Target, 2,5-diamino-6-ribosylamino-4(3H)-pyrimidinone 5'-phosphate reductase from Saccharomycetales: MSTLVPLRDDLVPFLEPHLPRPLNKSKGLPFVTLTYAQSLDSMISAGKGKQTVISHLETKTMTHYLRSKHDGILVGAGTVVADDPGLNCRYKPEGDGVLSTPRPIVLDPRFRWNLTKESRVIKTATDGTGLAPWIIVNKGIRDQNREKVRMVESIGGKIIEIDNELSDNKQFQWSQVFTTLYSLGLGSIMVEGGATVINSLLEQPDLVDSVIITIGPVFLGNQGVQVSPNSTVALQNVSWWRGIQDSVLAGQLKK

Starting nanobody (VHH), numbered sequentially: EVQLVESGGGLVQPGRSLTLSCAASGFYVSQYVTGWYRQAPGKQRELVAAIFLTSAYYADSVKGRFTISRDNAKNSIYLQMNSLRPEDTALYYCALSVGGWNPVFLEDVNYWGQGTQVTVSS

In silico complex, binder last:
Amino acid sequence: MSTLVPLRDDLVPFLEPHLPRPLNKSKGLPFVTLTYAQSLDSMISAGKGKQTVISHLETKTMTHYLRSKHDGILVGAGTVVADDPGLNCRYKPEGDGVLSTPRPIVLDPRFRWNLTKESRVIKTATDGTGLAPWIIVNKGIRDQNREKVRMVESIGGKIIEIDNELSDNKQFQWSQVFTTLYSLGLGSIMVEGGATVINSLLEQPDLVDSVIITIGPVFLGNQGVQVSPNSTVALQNVSWWRGIQDSVLAGQLKK
Amino acid sequence: EVQLVESGGGLVQPGRSLTLSCAASGFYVSQYVTGWYRQAPGKQRELVAAIFLTSAYYADSVKGRFTISRDNAKNSIYLQMNSLRPEDTALYYCALSVGGWNPVFLEDVNYWGQGTQVTVSS
């Protein structure tokens, strides 16, 4: 499914204050945008492992526009397993601007993603409509997965090992992830999901520079995959946009 | 290790053609924004042309005369320069940006070649 409707003119000035800027260059950190679509009852899918479409045509174009403004797009392993996404940008800039698509980044500590030549990210990299993925894994995982590593690297992707051997919970520290991506040349990262990634980043006001949430007019029910951080999280510098069906909230995490 | 090595510069008469080559190692040219910049004496370095995926961009001063291309098998990019003028005289640099968009600019370039001189004079 493929054709984007035109970007609404009123979305550009709405989004402009929240787009990437080199705010964190002196700290060696990228600009980080946390963005996702949710239901009225705060679900990002109808159920674990289910692919669920929430965004309307207008906000789908908005999402691709945002992708065109970021160097990387980051998701967790659960998202790629559930959705098999392309993680590319189909938005075309006006005039003579060069087409831009972000680098797909998958946070997959144990490298559980069973990617193949049929995976959409691999297809888009091969046909030139997207880039090969960078996959962030625990130290030692490359040696345990030589065939998959060779497949990804042969099309120009990377398998990036991050050393978290002293951590018992097998979770990367976000500052380490973002510092590593910055050192590799990515100045801005758009984080789209899944729920574990979103919930943990909602509690990181020092690392997340913009939050952009699409709200679709649907209740997905209590069997859905919920976004809910562990503690109260407030937003500041908030603005709202209303489309034909969806609403969009943009702002910053209150420190 | 990323390396960009330019070749093909030289002295040519106005109206003639020249092809610049940039051989890359340590990365796949198909996966990054790559392109050519030039710097004439006493001037700031300026974008000439860039290529990313299936798209190419050209500075207004070279549109219709220069063509950027990429050969993924040789991991190289090229600049075909036709109808050369004395004002095209400059040191030409191959460039790569990891961050993915419009050759906006010098601060977004992550890797530079050493440059190859093009001199257009009678």

All structures and outcomes described here were computed by a structure prediction model, and binding was never measured.

## Variant 1: F52L/G100T

F52L/G100T ranked level with the starting design, which remained the baseline. In the binder's CDR2, Phe52 had rested against target Ser100, Thr101 and Leu131, whereas leucine lay against Leu99 and Ser100. In CDR3, the new Thr100 kept glycine's backbone hydrogen bond to target Asp71 and added side-chain bonds to that residue and the His70 backbone. A gain at one site may have offset a loss at the other.

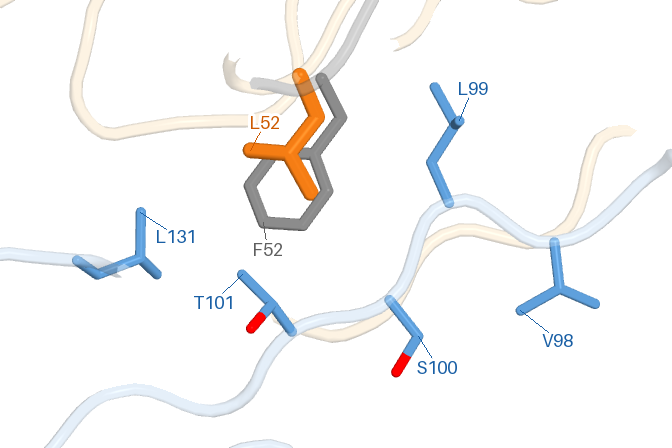
F52L beside target Leu99, Ser100, Thr101 and Leu131, with the old side chain gray, the new one orange and target residues blue. These views use one predicted model apiece and draw its polar contacts as dashes; the description keeps to bonds found in a majority of the models.

## Variant 2: S55G/N102G

S55G/N102G underperformed the baseline by a wide margin in silico. Binder Ser55 had only grazed target Leu99, and its replacement grazed target Val98, while binder position 102 had no stable contact in either form. Nearby, binder Phe52 lost target Thr101 and Leu131, and binder Leu53 settled against target Gly128 to Gly130. Glycine frees the backbone, so the replacements may have loosened the loops.

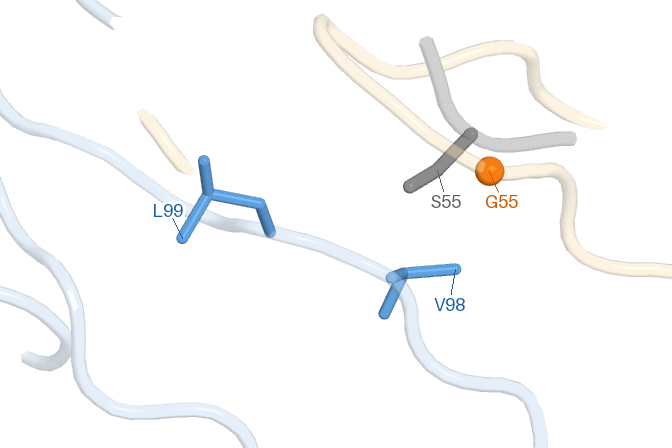
S55G with target Val98 and Leu99.

## Variant 3: Y28D/L53Y

With Y28D/L53Y, the nanobody was far less likely to bind, by the model. Tyr28 in CDR1 had lain against target Gly156, and Leu53 in CDR2 had brushed target Thr101, Gly128, Gly130 and Leu131. The variant could not be placed reliably, so its contacts are unknown. A charge at a packing position or extra bulk in CDR2 could each have been responsible.

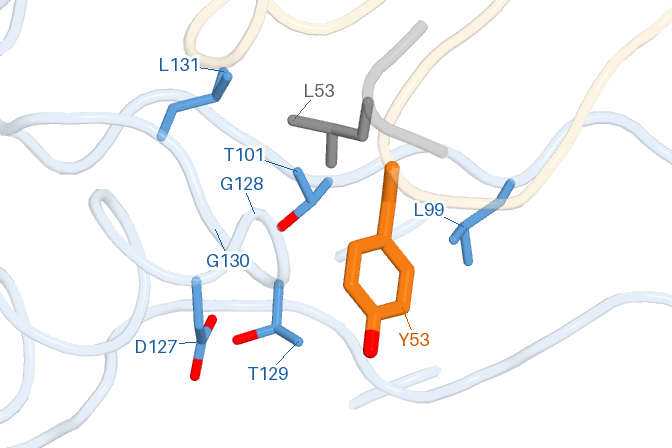
L53Y near target Leu99, Thr101 and the stretch from Asp127 to Leu131.

## Variant 4: T54R/W101T

T54R/W101T ranked better and became the baseline. Binder Trp101 had leaned on target Ser100; the smaller threonine instead fitted against target Lys69 and His70 and hydrogen-bonded to Asp71. Binder Gln31 also gained packing with target Ala132. Arg54, like the threonine before it, stayed at the binder's fringe near target Gly128. The contacts suggest that a small CDR3 residue suited this polar patch, although neither replacement was tested alone.

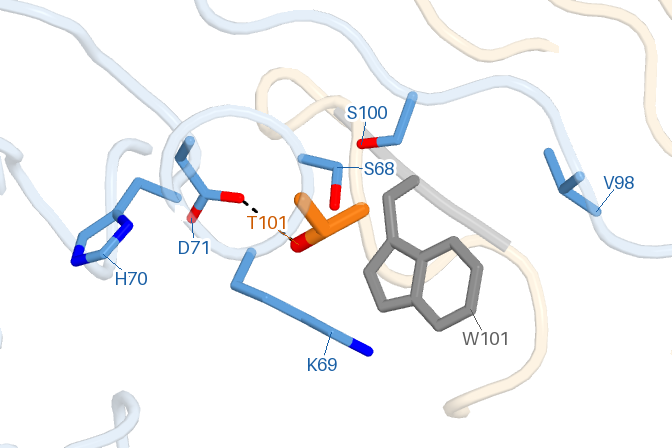
W101T with target Lys69, His70, Asp71 and Ser100.

## Variant 5: S55G/S97A

By the score, S55G/S97A was comparable to the baseline, and it was not retained. Binder Ser55 had packed against target Leu99, whereas glycine only skimmed Gly97. Binder position 97 had no lasting contact before or after. Binder Phe52 moved from its earlier partners to target Val98, and binder Tyr28 gained target Ile155. Tolerance of S55G here hints that N102G contributed to the drop in variant 2, though the baselines differed.

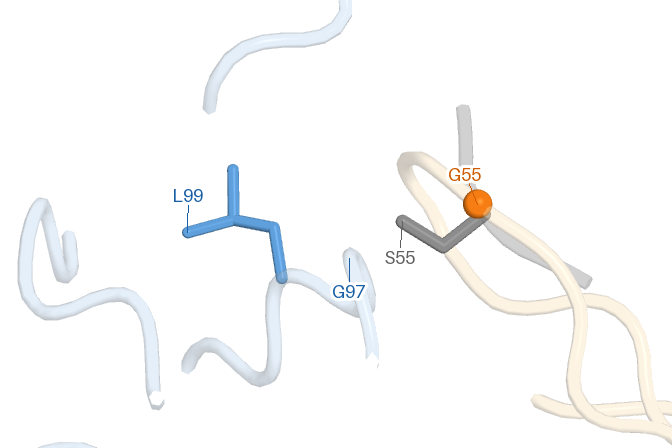
S55G with target Gly97 and Leu99.

## Variant 6: Q31I/V98Q

Q31I/V98Q was far inferior by the score, and no dependable binding geometry emerged. Binder Gln31 had hydrogen-bonded to target Arg103 and the Ala132 backbone, which an isoleucine side chain cannot do. Binder Val98 had sat against target Trp134 and Gly185, where a longer, polar glutamine would plausibly fit poorly. Either mismatch could explain the result.

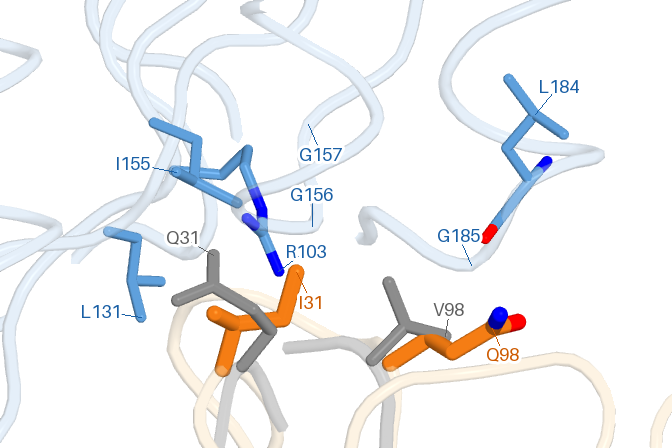
Q31I/V98Q laid onto the baseline pose, with target Arg103, Leu131, Gly156, Leu184 and Gly185.

## Variant 7: Y32E/F52H

The Y32E/F52H variant ranked far worse. Binder Tyr32 had made only glancing contact with target Arg103, Trp134 and Lys158, and glutamate formed a salt bridge with Arg103. His52 gave up phenylalanine's packing with target Ser100, Thr101 and Leu131 for contact with target Val98 and a hydrogen bond to the Leu99 backbone. Binder Leu53 and Tyr57 also lost packing, and framework Lys63 lost its salt bridge to target Asp96. The new interactions apparently could not compensate for disturbing CDR2.

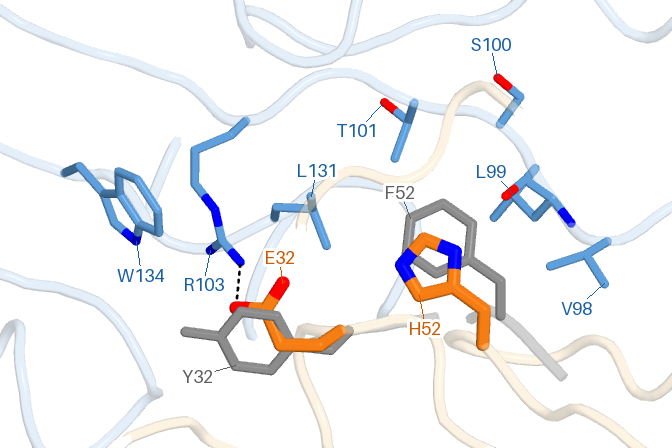
Y32E/F52H with target Val98 to Thr101, Arg103, Leu131 and Trp134.

## Variant 8: Y28I/G100T

Y28I/G100T outperformed the baseline in silico and was carried forward. Binder Ile28 kept tyrosine's contact with target Gly156 and added Ile155, a natural partner for an aliphatic side chain. Binder Thr100 retained glycine's backbone hydrogen bond to target Ser100, added another to Asp71, and used its hydroxyl to bond to the backbone of target Thr101. Both replacements may have helped, but their contributions were not separated.

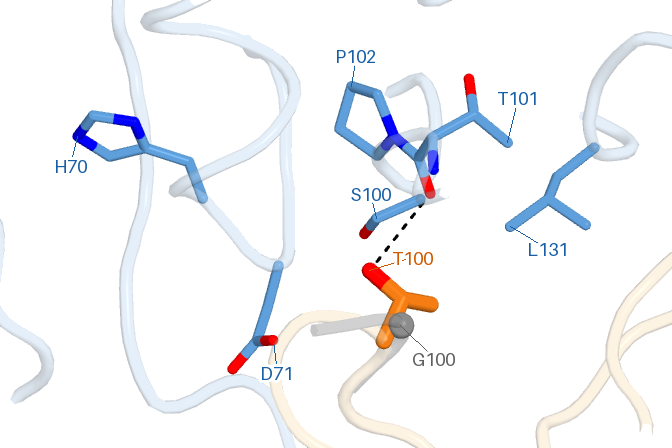
G100T with target His70, Asp71, Ser100 and Thr101.

## Variant 9: S30N/T101G

S30N/T101G left the ranking essentially unchanged, and the baseline stood. Binder residue 30 lightly touched target Leu131 as either serine or asparagine. Glycine at binder position 101 lost threonine's packing against target Lys69, His70 and Asp71 and its side-chain hydrogen bond, but kept the backbone bond to Asp71. That backbone bond may therefore matter more than the threonine side chain.

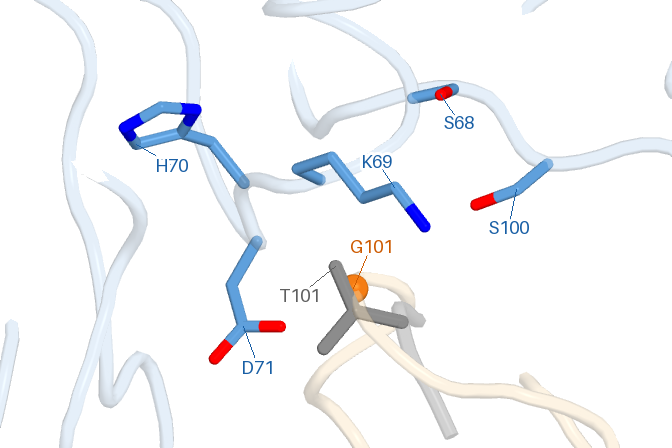
T101G with target Ser68 to Asp71 and Ser100.

## Variant 10: Y57V/T100K

The model rated Y57V/T100K less likely to bind. Binder position 57 contacted target Val98 as either residue. Binder Lys100 formed a salt bridge with target Asp71 but lost threonine's hydrogen bonds, and neighbouring binder Thr101 shifted from target Lys69 and His70 toward Ser100. Charge pairing seemed a poor substitute for a close hydrogen-bonded fit, although Y57V may also have carried a cost.

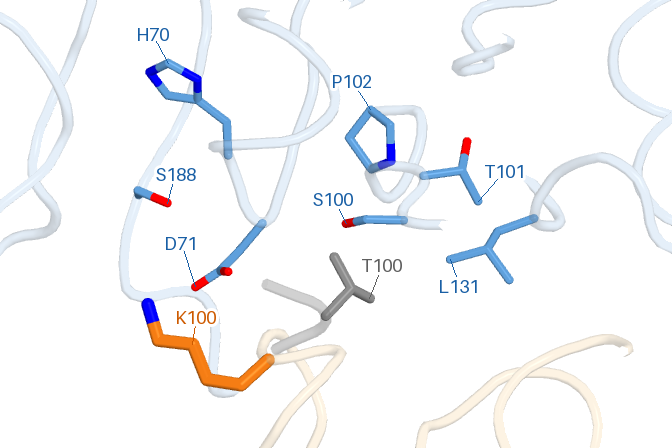
T100K with target His70, Asp71, Ser100 and Thr101.

## Variant 11: V33I/F105S

V33I/F105S proved superior by the score and became the baseline. Neither binder position made persistent contact with the target, before or after. Elsewhere, binder Leu53 gained packing with target Leu99, and binder Thr100 gained hydrogen bonds to the backbone of target His70 and Asp71, while binder Phe52 lost target Thr101. An indirect effect on loop shape is plausible, but contacts at the replaced sites do not explain the improvement.

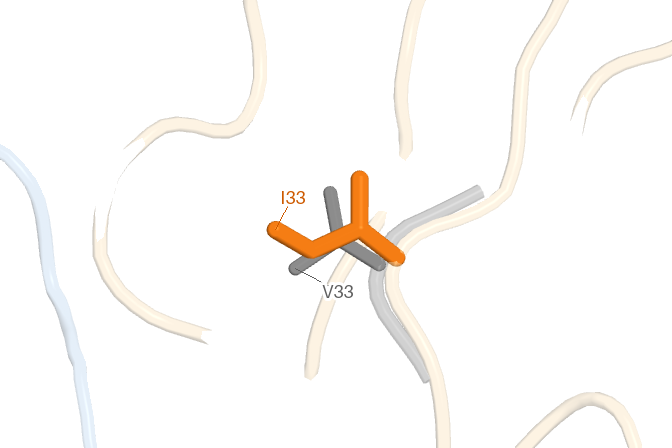
V33I, with no target residue close enough to be drawn.

## Variant 12: Y32W/L53Q

In silico, Y32W/L53Q underperformed heavily. Binder Trp32 packed against target Trp134, which tyrosine had only brushed. Binder Leu53 had spanned target Leu99, Ser100 and Thr101, and glutamine retained only Thr101. Loss of the nonpolar contact with Leu99 may have hurt, or the bulkier tryptophan may have been hard to accommodate.

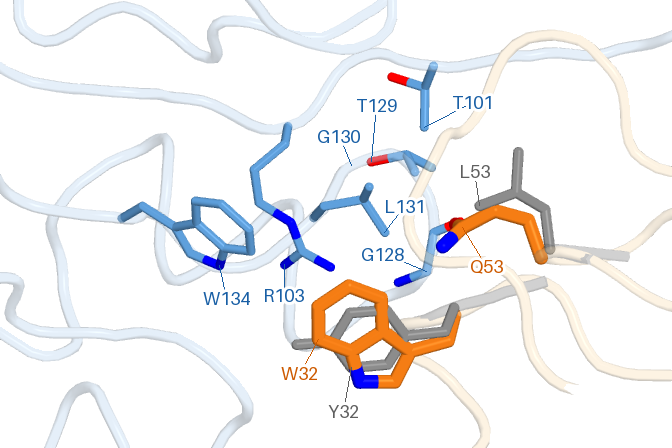
Y32W/L53Q with target Thr101, Arg103, Gly128 to Leu131 and Trp134.

## Variant 13: Y32W/L53V

Y32W/L53V ranked far worse than the baseline. Binder Trp32 again met target Trp134, and this time binder Val98 lost its contact there. The shorter Val53 gave up leucine's packing and merely skimmed target Thr101, Gly128, Thr129 and Leu131. Keeping position 53 nonpolar thus brought no rescue. Y32W could be the common cause, but both variants also removed Leu53.

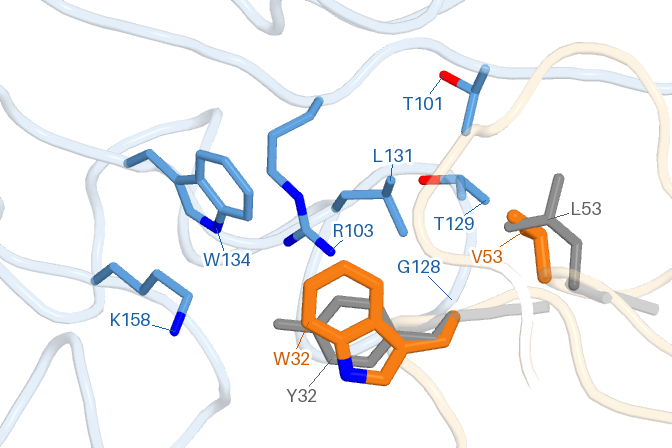
Y32W/L53V with target Thr101, Arg103, Leu131, Trp134 and Lys158.

## Variant 14: Q31I/T100N

Q31I/T100N made binding far less likely, by the model, which found no trustworthy placement for the nanobody. Isoleucine removed the binder amide that had bonded to target Arg103 and Ala132. Asparagine changed the shape of the residue that had bonded to the backbone of target His70, Asp71 and Thr101. The similar result in variant 6 points toward Q31I, without isolating it.

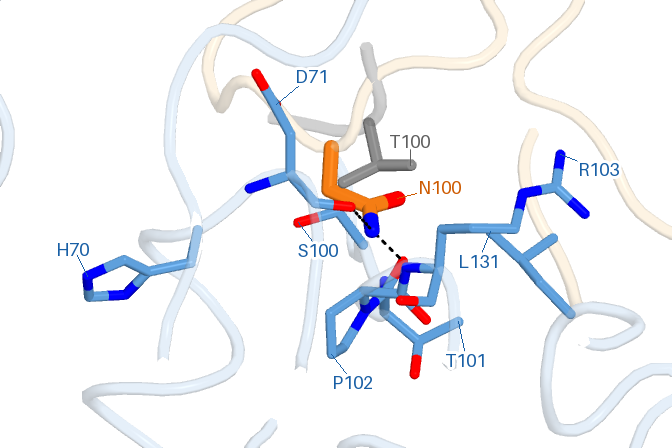
T100N with target His70, Asp71 and Ser100 to Arg103.

## Variant 15: I28V/F52L

I28V/F52L was inferior by the score. Binder Val28, a carbon shorter than isoleucine, kept target Gly156 but no longer reached Ile155. Binder Leu52 contacted target Leu99 in place of Leu131, while binder Leu53 moved the opposite way. Hydrogen bonds from binder Tyr57 to target Leu99 and from binder Thr100 to target His70 disappeared. Either the shorter reach or the CDR2 rearrangement could account for the decline.

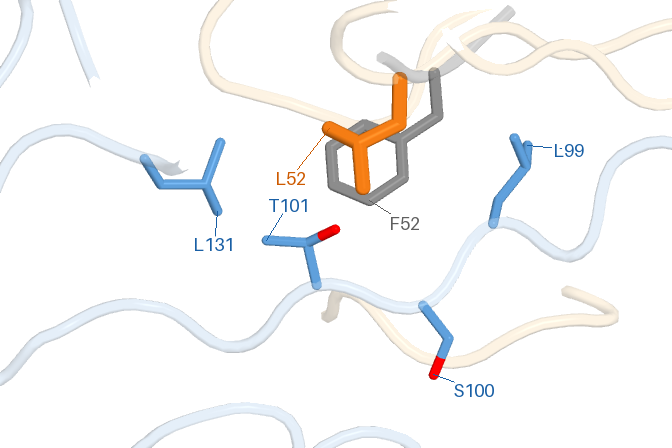
F52L with target Leu99, Ser100, Thr101 and Leu131.

## Variant 16: I28L/R54Y

I28L/R54Y performed on a par with the baseline in silico and was not adopted. Binder Leu28 preserved isoleucine's contacts with target Ile155 and Gly156, suggesting that reach mattered more than branching. Binder Tyr54 lay against target Leu99, whereas arginine had only grazed Gly128, but the added contact brought no evident benefit.

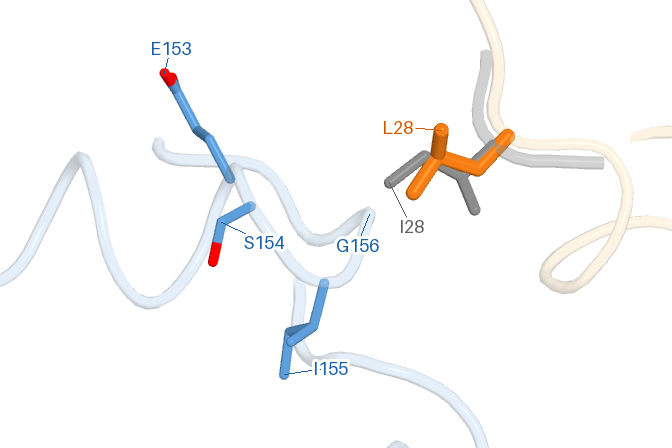
I28L with target Glu153 to Gly156.

## Variant 17: F52L/T100P

The F52L/T100P variant ranked far worse. Binder Pro100 nestled against target Asp71, Thr101, Pro102 and Leu131 but, lacking a hydroxyl and a backbone NH, made none of threonine's hydrogen bonds. Binder Leu52 again traded target Leu131 for Leu99, with the CDR2 shifts seen in variant 15. The larger drop here suggests an additional cost from proline.

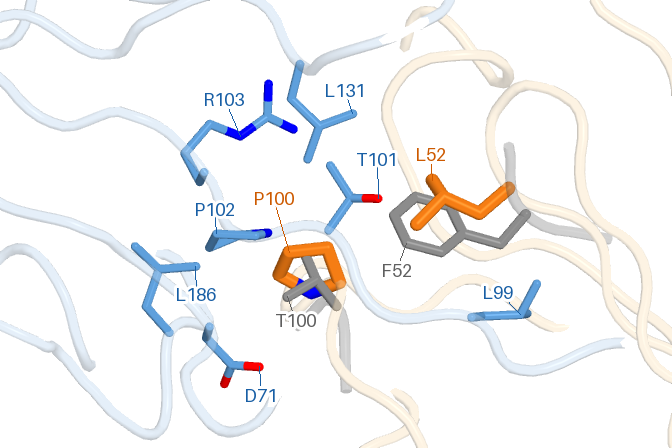
F52L/T100P with target Asp71, Leu99, Thr101, Pro102 and Leu131.

## The best design and what the predictions favor

The best design was variant 11, which ranked far better than the start and had a confidently predicted interface. It carried Y28I/V33I/T54R/G100T/W101T/F105S.

Its sequence: EVQLVESGGGLVQPGRSLTLSCAASGFIVSQYITGWYRQAPGKQRELVAAIFLRSAYYADSVKGRFTISRDNAKNSIYLQMNSLRPEDTALYYCALSVGTTNPVSLEDVNYWGQGTQVTVSS

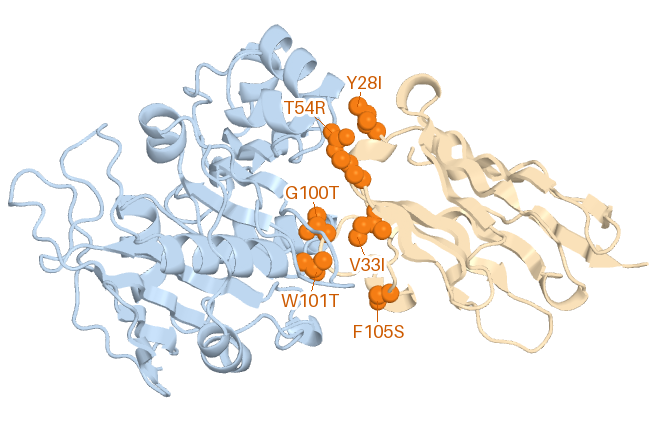
The whole final complex, with the target pale blue, the binder pale orange and side chains that differ from the start as orange spheres.

The predictions favor a binder that hydrogen-bonds closely to the target's loops, often to their backbone, with nonpolar packing alongside. Because replacements came in pairs, the preferences at single positions remain inferences.

The favored polar anchors are glutamine at binder position 31, bonding to target Arg103 and Ala132, and threonine at 100, bonding to target His70, Asp71, Ser100 and Thr101. Binder position 101 suits a small residue whose backbone can reach target Asp71.

For packing, the model favors isoleucine or leucine at binder position 28, against target Ile155 and Gly156. It also favors keeping binder Phe52 on target Leu131, binder Leu53 along target Leu99 to Thr101, and binder Val98 on target Trp134 and Gly185. Binder Tyr57 and Pro103 add support at target Leu99 and Val98, respectively. The binder's Ile33 and Ser105 are worth keeping together despite their lack of direct contact.

The predictions argue against isoleucine at binder position 31, lysine, asparagine or proline at 100, and shorter or more polar residues at positions 28, 52, 53 and 98. Variants that replaced binder Tyr32 or put glycine at 102 also fared poorly. A new salt bridge or aromatic contact did not improve predicted binding when established hydrogen bonds or packing were lost with it.